The target was plantacyanin, a small blue copper protein from ginger (Zingiber officinale): MAVQGRGSAAAAVAQGLALLCLLLHSDFAGATTYNVGDSRGWTFNTASWPNGKSFRVGDVLVFKYSPSVHNVVTVSASGYNSCSTPRGARTLRSGNDRITLGRGTSYFICGVSGHCQSGMKIAVTAA

The starting binder was a nanobody (VHH): QVQLVESGGGLVQPGRSLRLSCAASGYTLSSSLLAWYRQAPGKQRELVASIFPDGSTYYADSVKGRFTISRDNGKNTVYLQMNSLKPEDTAVYYCNVMSKNYWGQGTQVTVSS

The predicted pose of the binder on its target:
Amino acid sequence: MAVQGRGSAAAAVAQGLALLCLLLHSDFAGATTYNVGDSRGWTFNTASWPNGKSFRVGDVLVFKYSPSVHNVVTVSASGYNSCSTPRGARTLRSGNDRITLGRGTSYFICGVSGHCQSGMKIAVTAA
Amino acid sequence: QVQLVESGGGLVQPGRSLRLSCAASGYTLSSSLLAWYRQAPGKQRELVASIFPDGSTYYADSVKGRFTISRDNGKNTVYLQMNSLKPEDTAVYYCNVMSKNYWGQGTQVTVSS
């Protein structure tokens, strides 16, 4: 959309307001919902799934899985690297969990014994 | 009806070897991520080793270099070769299909002099 139309002052103001609305609307409505792991869902060897994606603050991750087999645990960077779940860690078990991304890097693992070590982990950076 | 049956456990002296087998019936293992877990008295069950369909493996640090997981798809069986056994390897060993909640009954391994 052209920002600088030449014409009457009313036309220039209208074009400026339209651009501002697009920018505001884009930021406000720019949230994207991602199915973690795409069609495979939240499963083993998902660590590379975020590669090549550009996440933004407010984007939503959806974790789909069998709750009898997996869960979703939010951990620190060190918990991610060591596959450890500190006591009291936020743990989701619905099988269809939605998490809205804040700024920075968020780390998620499956807390079921052995699953994080088998590649059921992701690190997601949102700007 | 899915069954996983472990065998090959026993009492051995430190430094010796054992080979565990897990045969499946009612379920074909060939495309599954398979694992061995162990549970020592008073401890939680822990992952020992896993093997992906493509043959790639994971080992817990405590067993790396001593244990080898393998599969024979023709026999629908997963194995755990345990060399240089130590008393801390004493546990009940379970095989598991990691993408399912399928577990065997376990086989006892005891390492003591």
């Amino acid at each position: 959309m052209a920002v600088q139309g030449r014409g009457s002052a009313a036309a220039a103001v209208a074009q400026g307001l339209a651009l501002l609305c697009l920018l505001l609307h884009s930021d406000f409505a720019g949230a994207t919902t991602y199915n973690v792991g795409d069609s495979r869902g939240w499963t083993f060897n998902t660590a590379s799934w975020p590669n090549g994606k550009s996440f933004r603050v407010g984007d939503v991750l959806v974790f789909k899985y069998s709750p009898s087999v997996h869960n979703v645990v939010t951990v620190s960077a060190s918990g991610y690297n060591s596959c450890s779940t500190p006591r009291g860690a936020r743990t989701l078990r619905s099988g269809n969990d939605r998490i809205t991304l804040g700024r920075g890097t968020s780390y998620f693992i499956c807390g079921v014994s052995g699953h994080c070590q088998s590649g059921m982990k992701i690190a997601v950076t949102a700007a | 009806q899915v069954q996983l049956v472990e065998s090959g456990g026993g009492l051995v002296q430190p430094g010796r070897s054992l080979r565990l087998s897990c045969a499946a019936s009612g379920y074909t293992l060939s495309s599954s991520l398979l694992a061995w877990y162990r549970q020592a008295p008073g401890k939680q069950r822990e992952l020992v080793a896993s093997i992906f369909p493509d043959g790639s493996t994971y080992y817990a640090d405590s067993v790396k270099g001593r244990f080898t997981i393998s599969r024979d798809n023709g026999k629908n069986t997963v194995y755990l070769q345990m060399n240089s056994l130590k008393p801390e390897d004493t546990a009940v060993y379970y095989c598991n299909v990691m993408s399912k909640n399928y577990w065997g009954q376990g086989t006892q391994v005891t390492v003591s002099s």

The site lay on target loops comprising F44 and N45, S68 to H70, and S113 to H115 with Q117 and S118. Residues are numbered sequentially along each chain, not by an antibody scheme. All structures, and all verdicts on whether a mutation strengthened, weakened or preserved binding, were computed rather than measured.

In the starting model, binder L33 in CDR1 and M98 in CDR3 rested against target F44, and M98 also met target H115. In CDR2, S50 hydrogen-bonded to target S118, F52 lay against target N45 and S118, and Y58 covered target Q117. From the framework, Y37 and the backbone of R45 hydrogen-bonded to target S113, while L47 touched target G114. This design was the first reference, meaning the best design so far, from which each candidate was made and against which it was judged.

L33F/M98P came out far behind in the prediction. Both binder residues that rested on target F44 changed, and no reliable complex emerged. Phenylalanine is bulkier than leucine, while proline lacks methionine's reach and constrains the backbone, so either could have spoiled the fit.

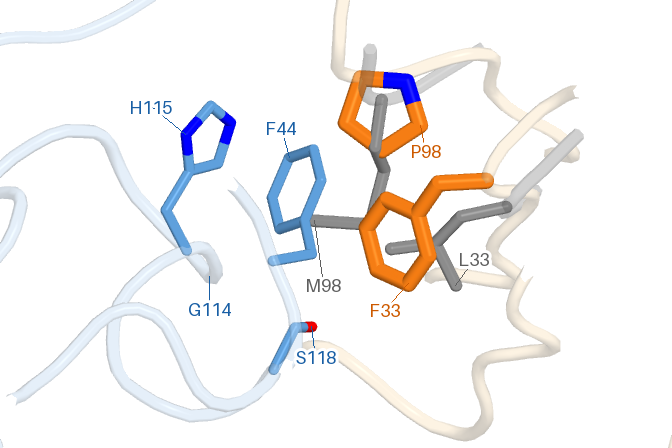
Binder mutations L33F/M98P, with old side chains in gray, new ones in orange, and target F44, G114, H115 and S118 in blue. In every panel, a dashed line is a polar contact in that particular model; only those that persist from model to model count as bonds in the text.

With M98W/S99W, computed binding went down sharply. Binder M98 had lain against target F44 and H115, while its CDR3 neighbor S99 only grazed target F44 and V69. The candidate could not be placed with confidence, perhaps because two adjacent indole rings needed more room than these loops offered.

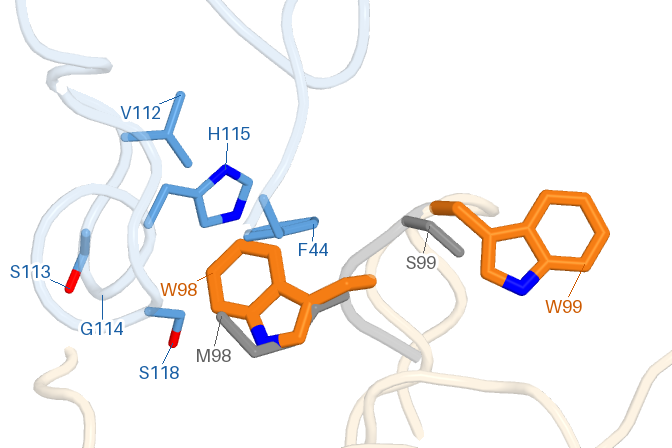
M98W/S99W overlaid on the reference pose, near target F44, H115 and S118.

Y58H/M98W was predicted to bind much more weakly. It shrank the ring covering target Q117 and put a rigid, bulky group where methionine had met target F44 and H115. The binding geometry was uncertain, and the two effects could not be separated.

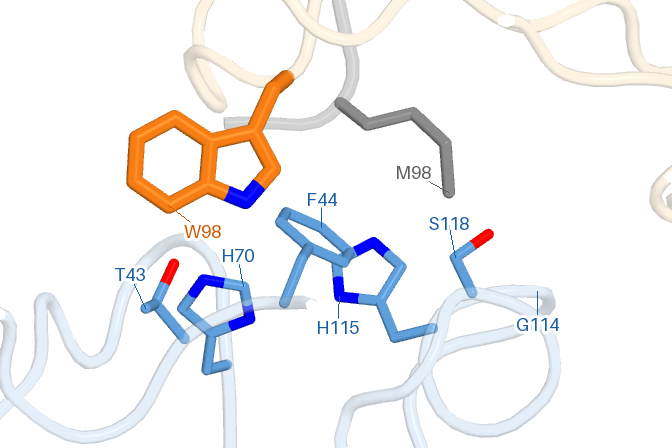
M98W superimposed on the reference pose, among target F44, H70, H115 and S118.

S99L/N101L brought a large predicted loss. These small polar CDR3 residues had only brushed the target, S99 at F44 and V69, and N101 at S68 and V69. The leucine pair yielded no dependable pose, a result that such faint original contacts did not explain.

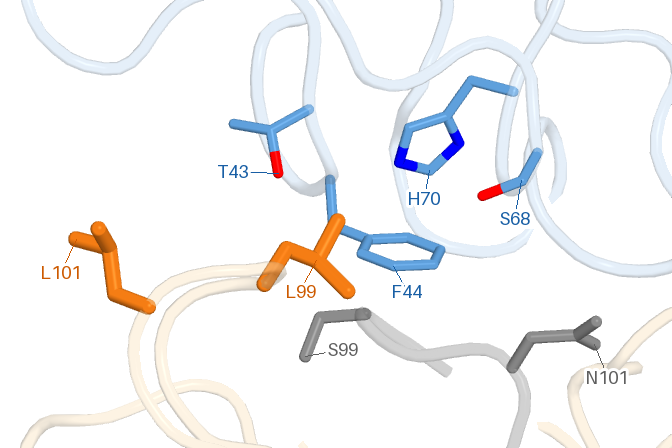
S99L/N101L beside target T43, F44, S68 and H70.

Y58I/K100G was expected to hurt badly. Binder Y58 had covered target Q117, whereas K100 in CDR3 scarcely reached target V69. No convincing complex was found. Isoleucine may have been a poor substitute for a flat ring, or glycine may have made CDR3 too flexible.

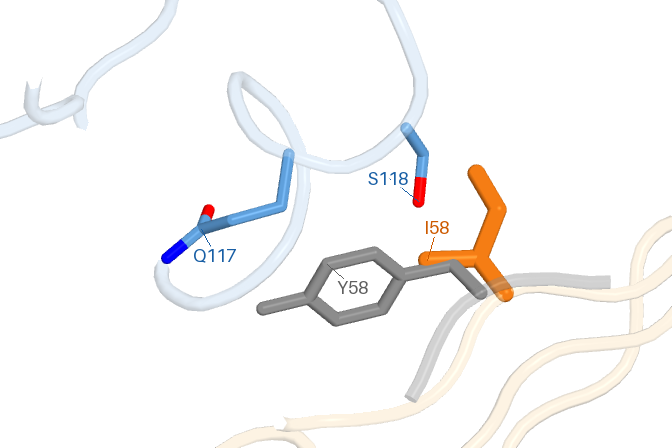
Y58I next to target Q117 and S118.

For Y58F/N101D, computed binding fell steeply. Binder F58 still lay against target Q117, but D101 lost asparagine's light touch on target S68 and V69. A new negative charge near that uncharged patch may have been unfavorable, although the contact changes seemed small for so large a drop.

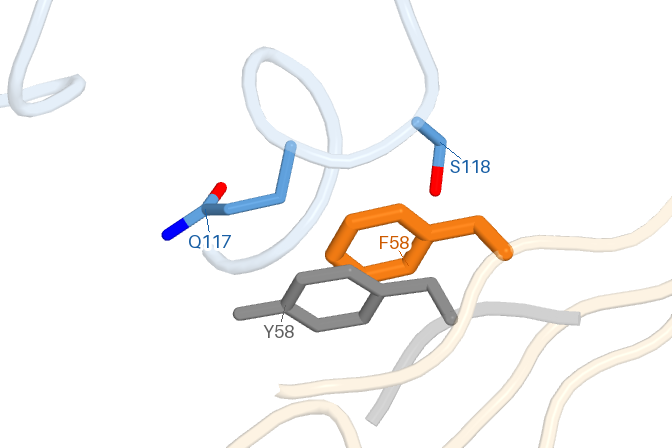
Y58F alongside target Q117 and S118.

F52H/S99Q came out ahead in the prediction. Where binder F52 had simply rested against target N45 and S118, H52 hydrogen-bonded to N45 and to the backbone of S118. Histidine keeps a flat ring but adds nitrogens, which plausibly suited these polar partners. Meanwhile the longer Q99 settled against target F44, which serine had hardly reached. Either mutation could have supplied the gain, and both were carried forward in the new reference.

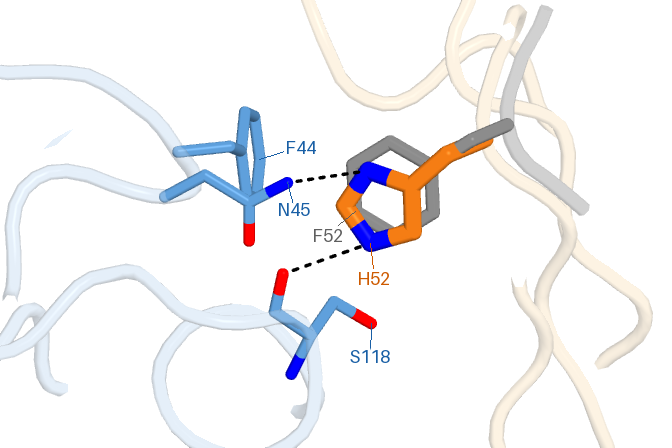
F52H with target F44, N45 and S118.

L33R/Y58H fell far behind this reference in the prediction. Binder L33 had offered target F44 a compact, neutral partner, and arginine introduced both length and charge there. Histidine also reduced the ring facing target Q117. With no trustworthy pose, both remained possible causes.

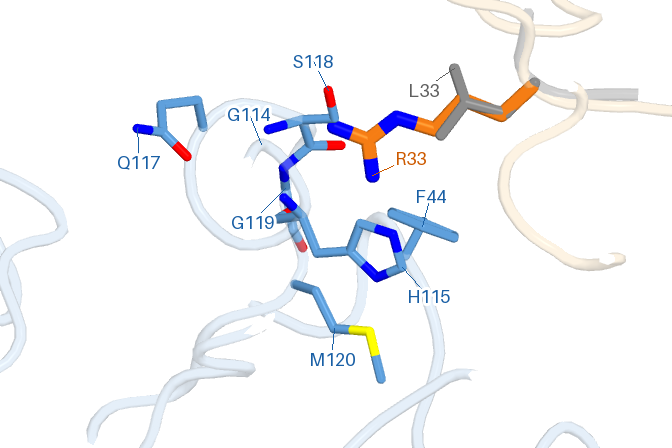
L33R laid onto the reference pose, near target F44, H115, S118 and M120.

Y58P/N101D was predicted to bind far more weakly. In the reference, binder Y58 met target Q117 and N101 now leaned on target V69. The candidate sat differently, with P58 against target R90 and D101 hydrogen-bonded to the side chain and backbone of target S78. New hydrogen bonds were therefore no sign of progress when they came with a displaced binder.

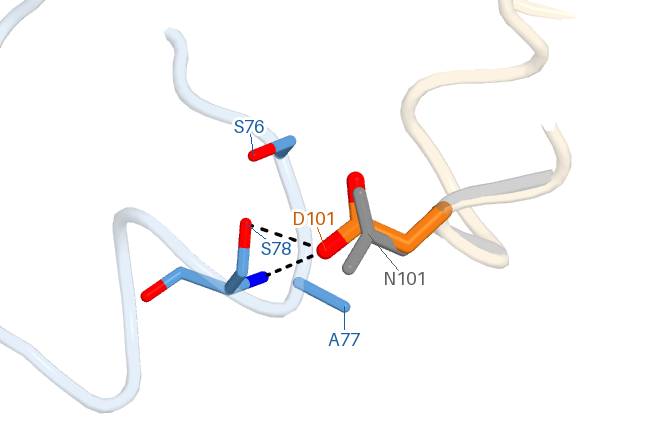
N101D near target S76, A77 and S78, with the reference binder laid onto the candidate's pose.

A large predicted loss followed from L33P/M98P. Binder L33 had touched target F44, and M98 in this reference spanned target F44, G114, H115 and S118. No clear placement survived. Prolines probably could not fill that space, and they may also have distorted the backbone.

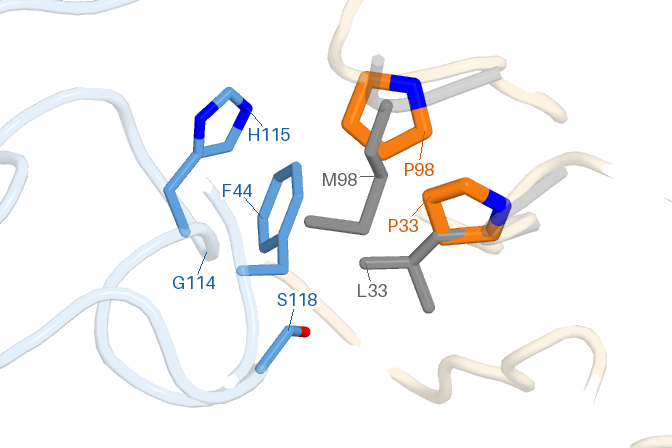
L33P/M98P overlaid on the reference pose, with target F44, G114, H115 and S118.

H52F/M98E sent computed binding far down. Restoring phenylalanine removed the nitrogens available to bond with target N45 and S118, while glutamate put a charge in methionine's place beside target F44 and H115. Burying a carboxylate is usually costly, but the pose was too uncertain to confirm that explanation.

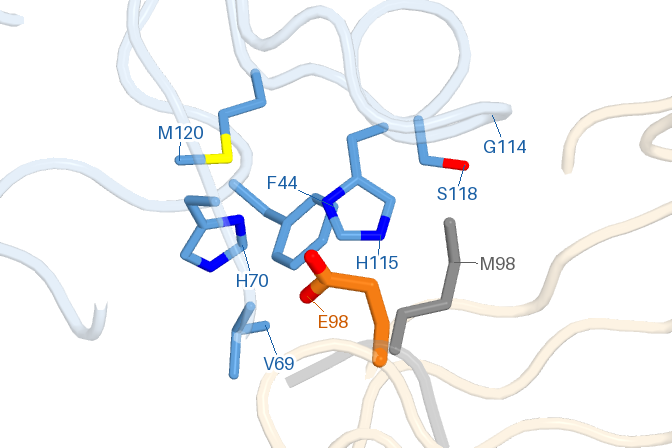
M98E superimposed on the reference pose, among target F44, H70, H115 and S118.

Y58S/Q99L was expected to hurt considerably. Serine removed the ring over target Q117, and leucine replaced the glutamine lying against target F44. The model offered no reliable arrangement. Although leucine is a reasonable partner for phenylalanine in general, it did not rescue this pair.

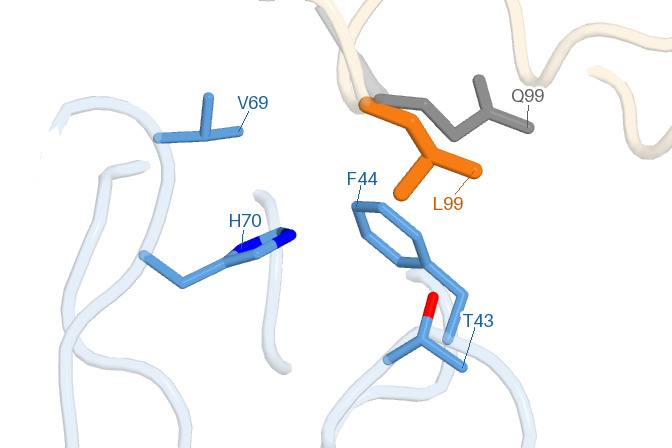
Q99L laid onto the reference pose, beside target T43, F44, V69 and H70.

H52T/N101S ended up far behind in the prediction. Neither new residue kept a steady contact, so the binder lost the bonds from position 52 to target N45 and S118 as well as the touch of position 101 on target V69. Both side chains were probably too short to bridge the gap.

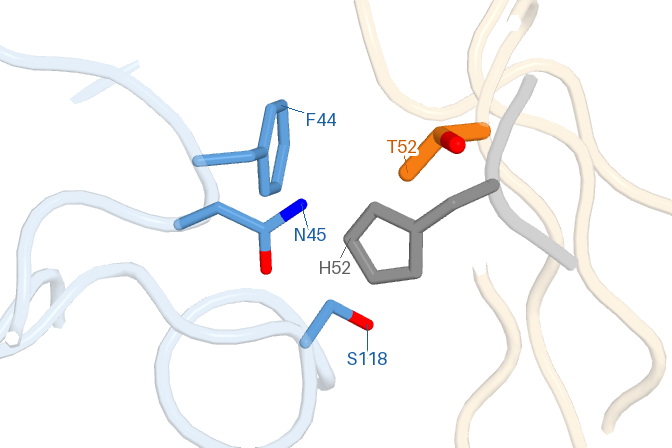
H52T near target F44, N45 and S118.

With L33W/H52R, predicted binding weakened greatly. Binder L33 had fitted against target F44, and H52 had bonded to target N45 and S118. Both replacements were considerably larger, so crowding was a plausible cause, though no firm pose was available to show it.

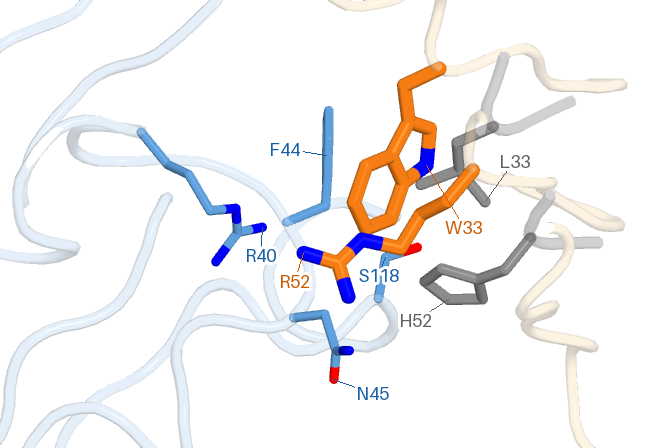
L33W/H52R among target R40, F44, N45 and S118.

L33N/Y58F was predicted to bind more tightly. Binder N33 still met target F44, and F58 still covered target Q117, so neither contact required the original side chain. The surroundings shifted, however. Binder H52 gave up both hydrogen bonds and simply rested against target N45, S56 in CDR2 gained a hydrogen bond to that asparagine, and M98 lost its contact with target G114. The gain may have reflected better seating of CDR2, but neither mutation could be credited alone. Both joined F52H/S99Q in the new reference.

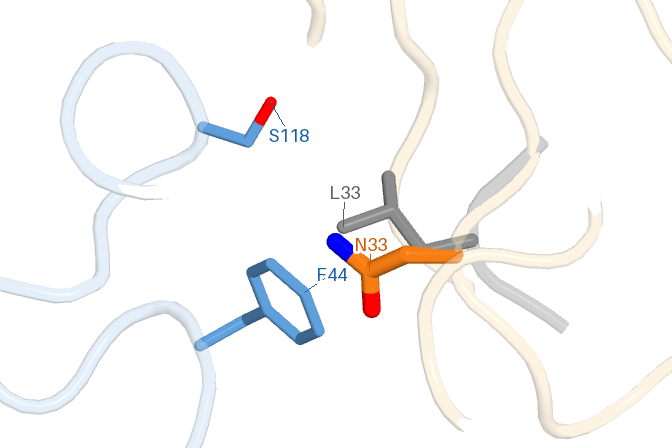
L33N beside target F44 and S118.

S50T/F58V produced a large predicted loss. Binder T50 lost serine's hydrogen bond to target S118, and V58 hardly reached target Q117. Binder H52 and S56 also let go of target N45, although H52 gained contact with target S118 and M98 with target G114. Threonine's extra methyl group or the missing ring may have shifted CDR2.

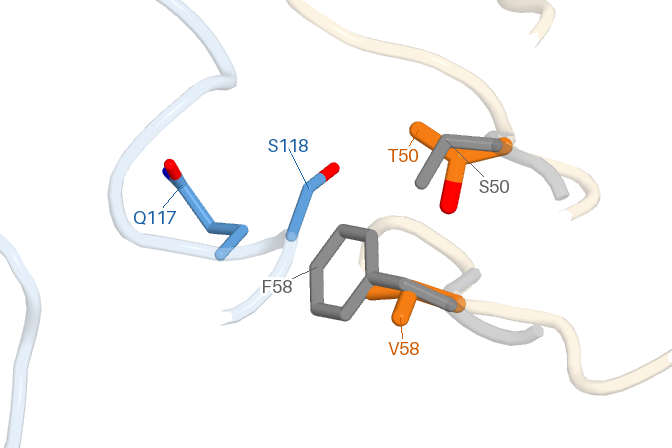
S50T/F58V facing target Q117 and S118.

For H52F/F58Y, computed binding dropped a long way. Both positions returned to their starting residues, opposite target N45 and Q117 respectively, yet the complex could no longer be modelled with confidence. Residues tolerated at the start apparently suited the binder less well once N33 and Q99 were present.

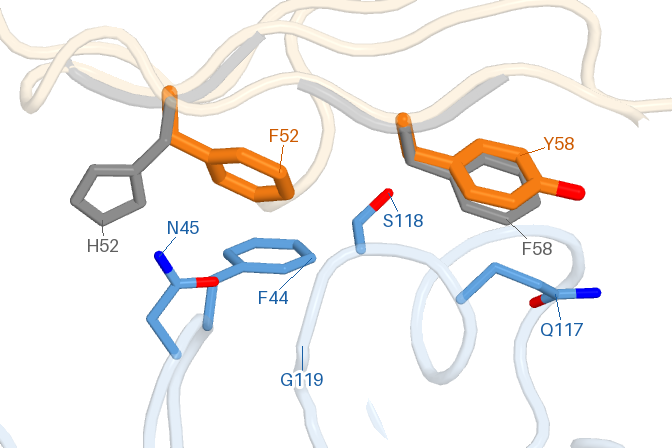
H52F/F58Y overlaid on the reference pose, near target F44, N45, Q117 and S118.

N33W/M98W was predicted to bind much more weakly. Binder N33 and M98 had shared target F44, with M98 extending to target H115 and S118. As with every earlier candidate carrying tryptophan at either position, no dependable pose emerged, which suggested limited room around that target ring.

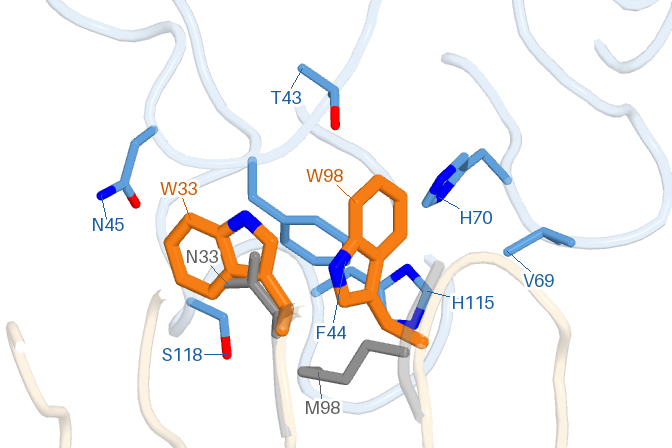
N33W/M98W superimposed on the reference pose, among target F44, N45, H70 and H115.

D54E/S56R came out far behind in the prediction. In CDR2, D54 had only skimmed target N45, and E54 made no lasting contact. Binder R56 still hydrogen-bonded to that asparagine. The contacts did not account for the size of the loss, though holding a long, charged arginine where serine sufficed may have been costly.

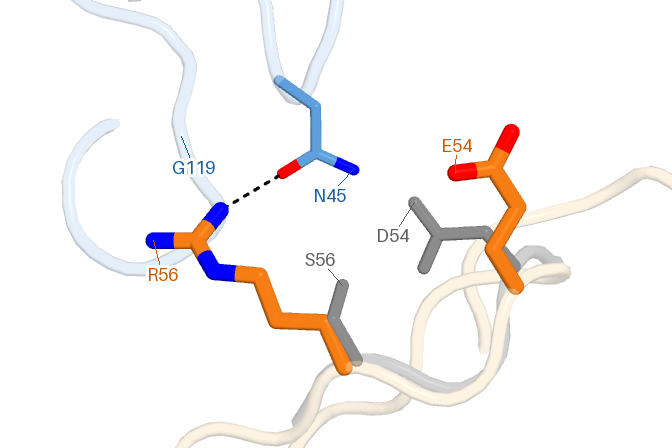
D54E/S56R beside target N45 and G119.

The best design overall carried L33N/F52H/Y58F/S99Q. It came out far ahead of the start in the prediction, and its interface was modelled with moderate confidence.

Its sequence was: QVQLVESGGGLVQPGRSLRLSCAASGYTLSSSNLAWYRQAPGKQRELVASIHPDGSTFYADSVKGRFTISRDNGKNTVYLQMNSLKPEDTAVYYCNVMQKNYWGQGTQVTVSS

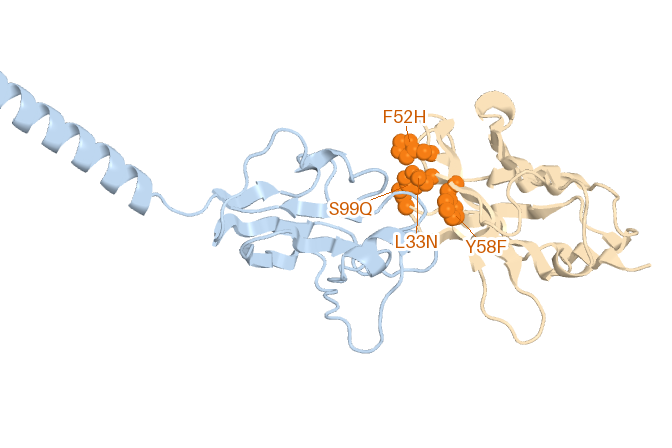
The whole final complex, with the target in pale blue, the binder in pale orange, and the side chains of L33N/F52H/Y58F/S99Q as orange spheres.

Taken together, the predictions favored a binder that surrounded target F44 with uncharged side chains of moderate size: N33, Q99 and a flexible M98 that also reached target H115 and S118. In CDR2 they favored small hydroxyl groups, S50 bonding to target S118 and S56 to target N45, along with a polar ring, H52, against that asparagine and a phenyl ring, F58, over target Q117. Framework Y37 and L47, which were never varied, supported the interface at target S113 and G114.

The predictions disfavored candidates with tryptophan, proline or a charge at binder position 33 or 98, with anything smaller than a phenyl ring at 58, or with a replacement for N101. Because mutations always came in pairs, these preferences applied to combinations, as Y58F showed by appearing in both a predicted loss and a predicted gain.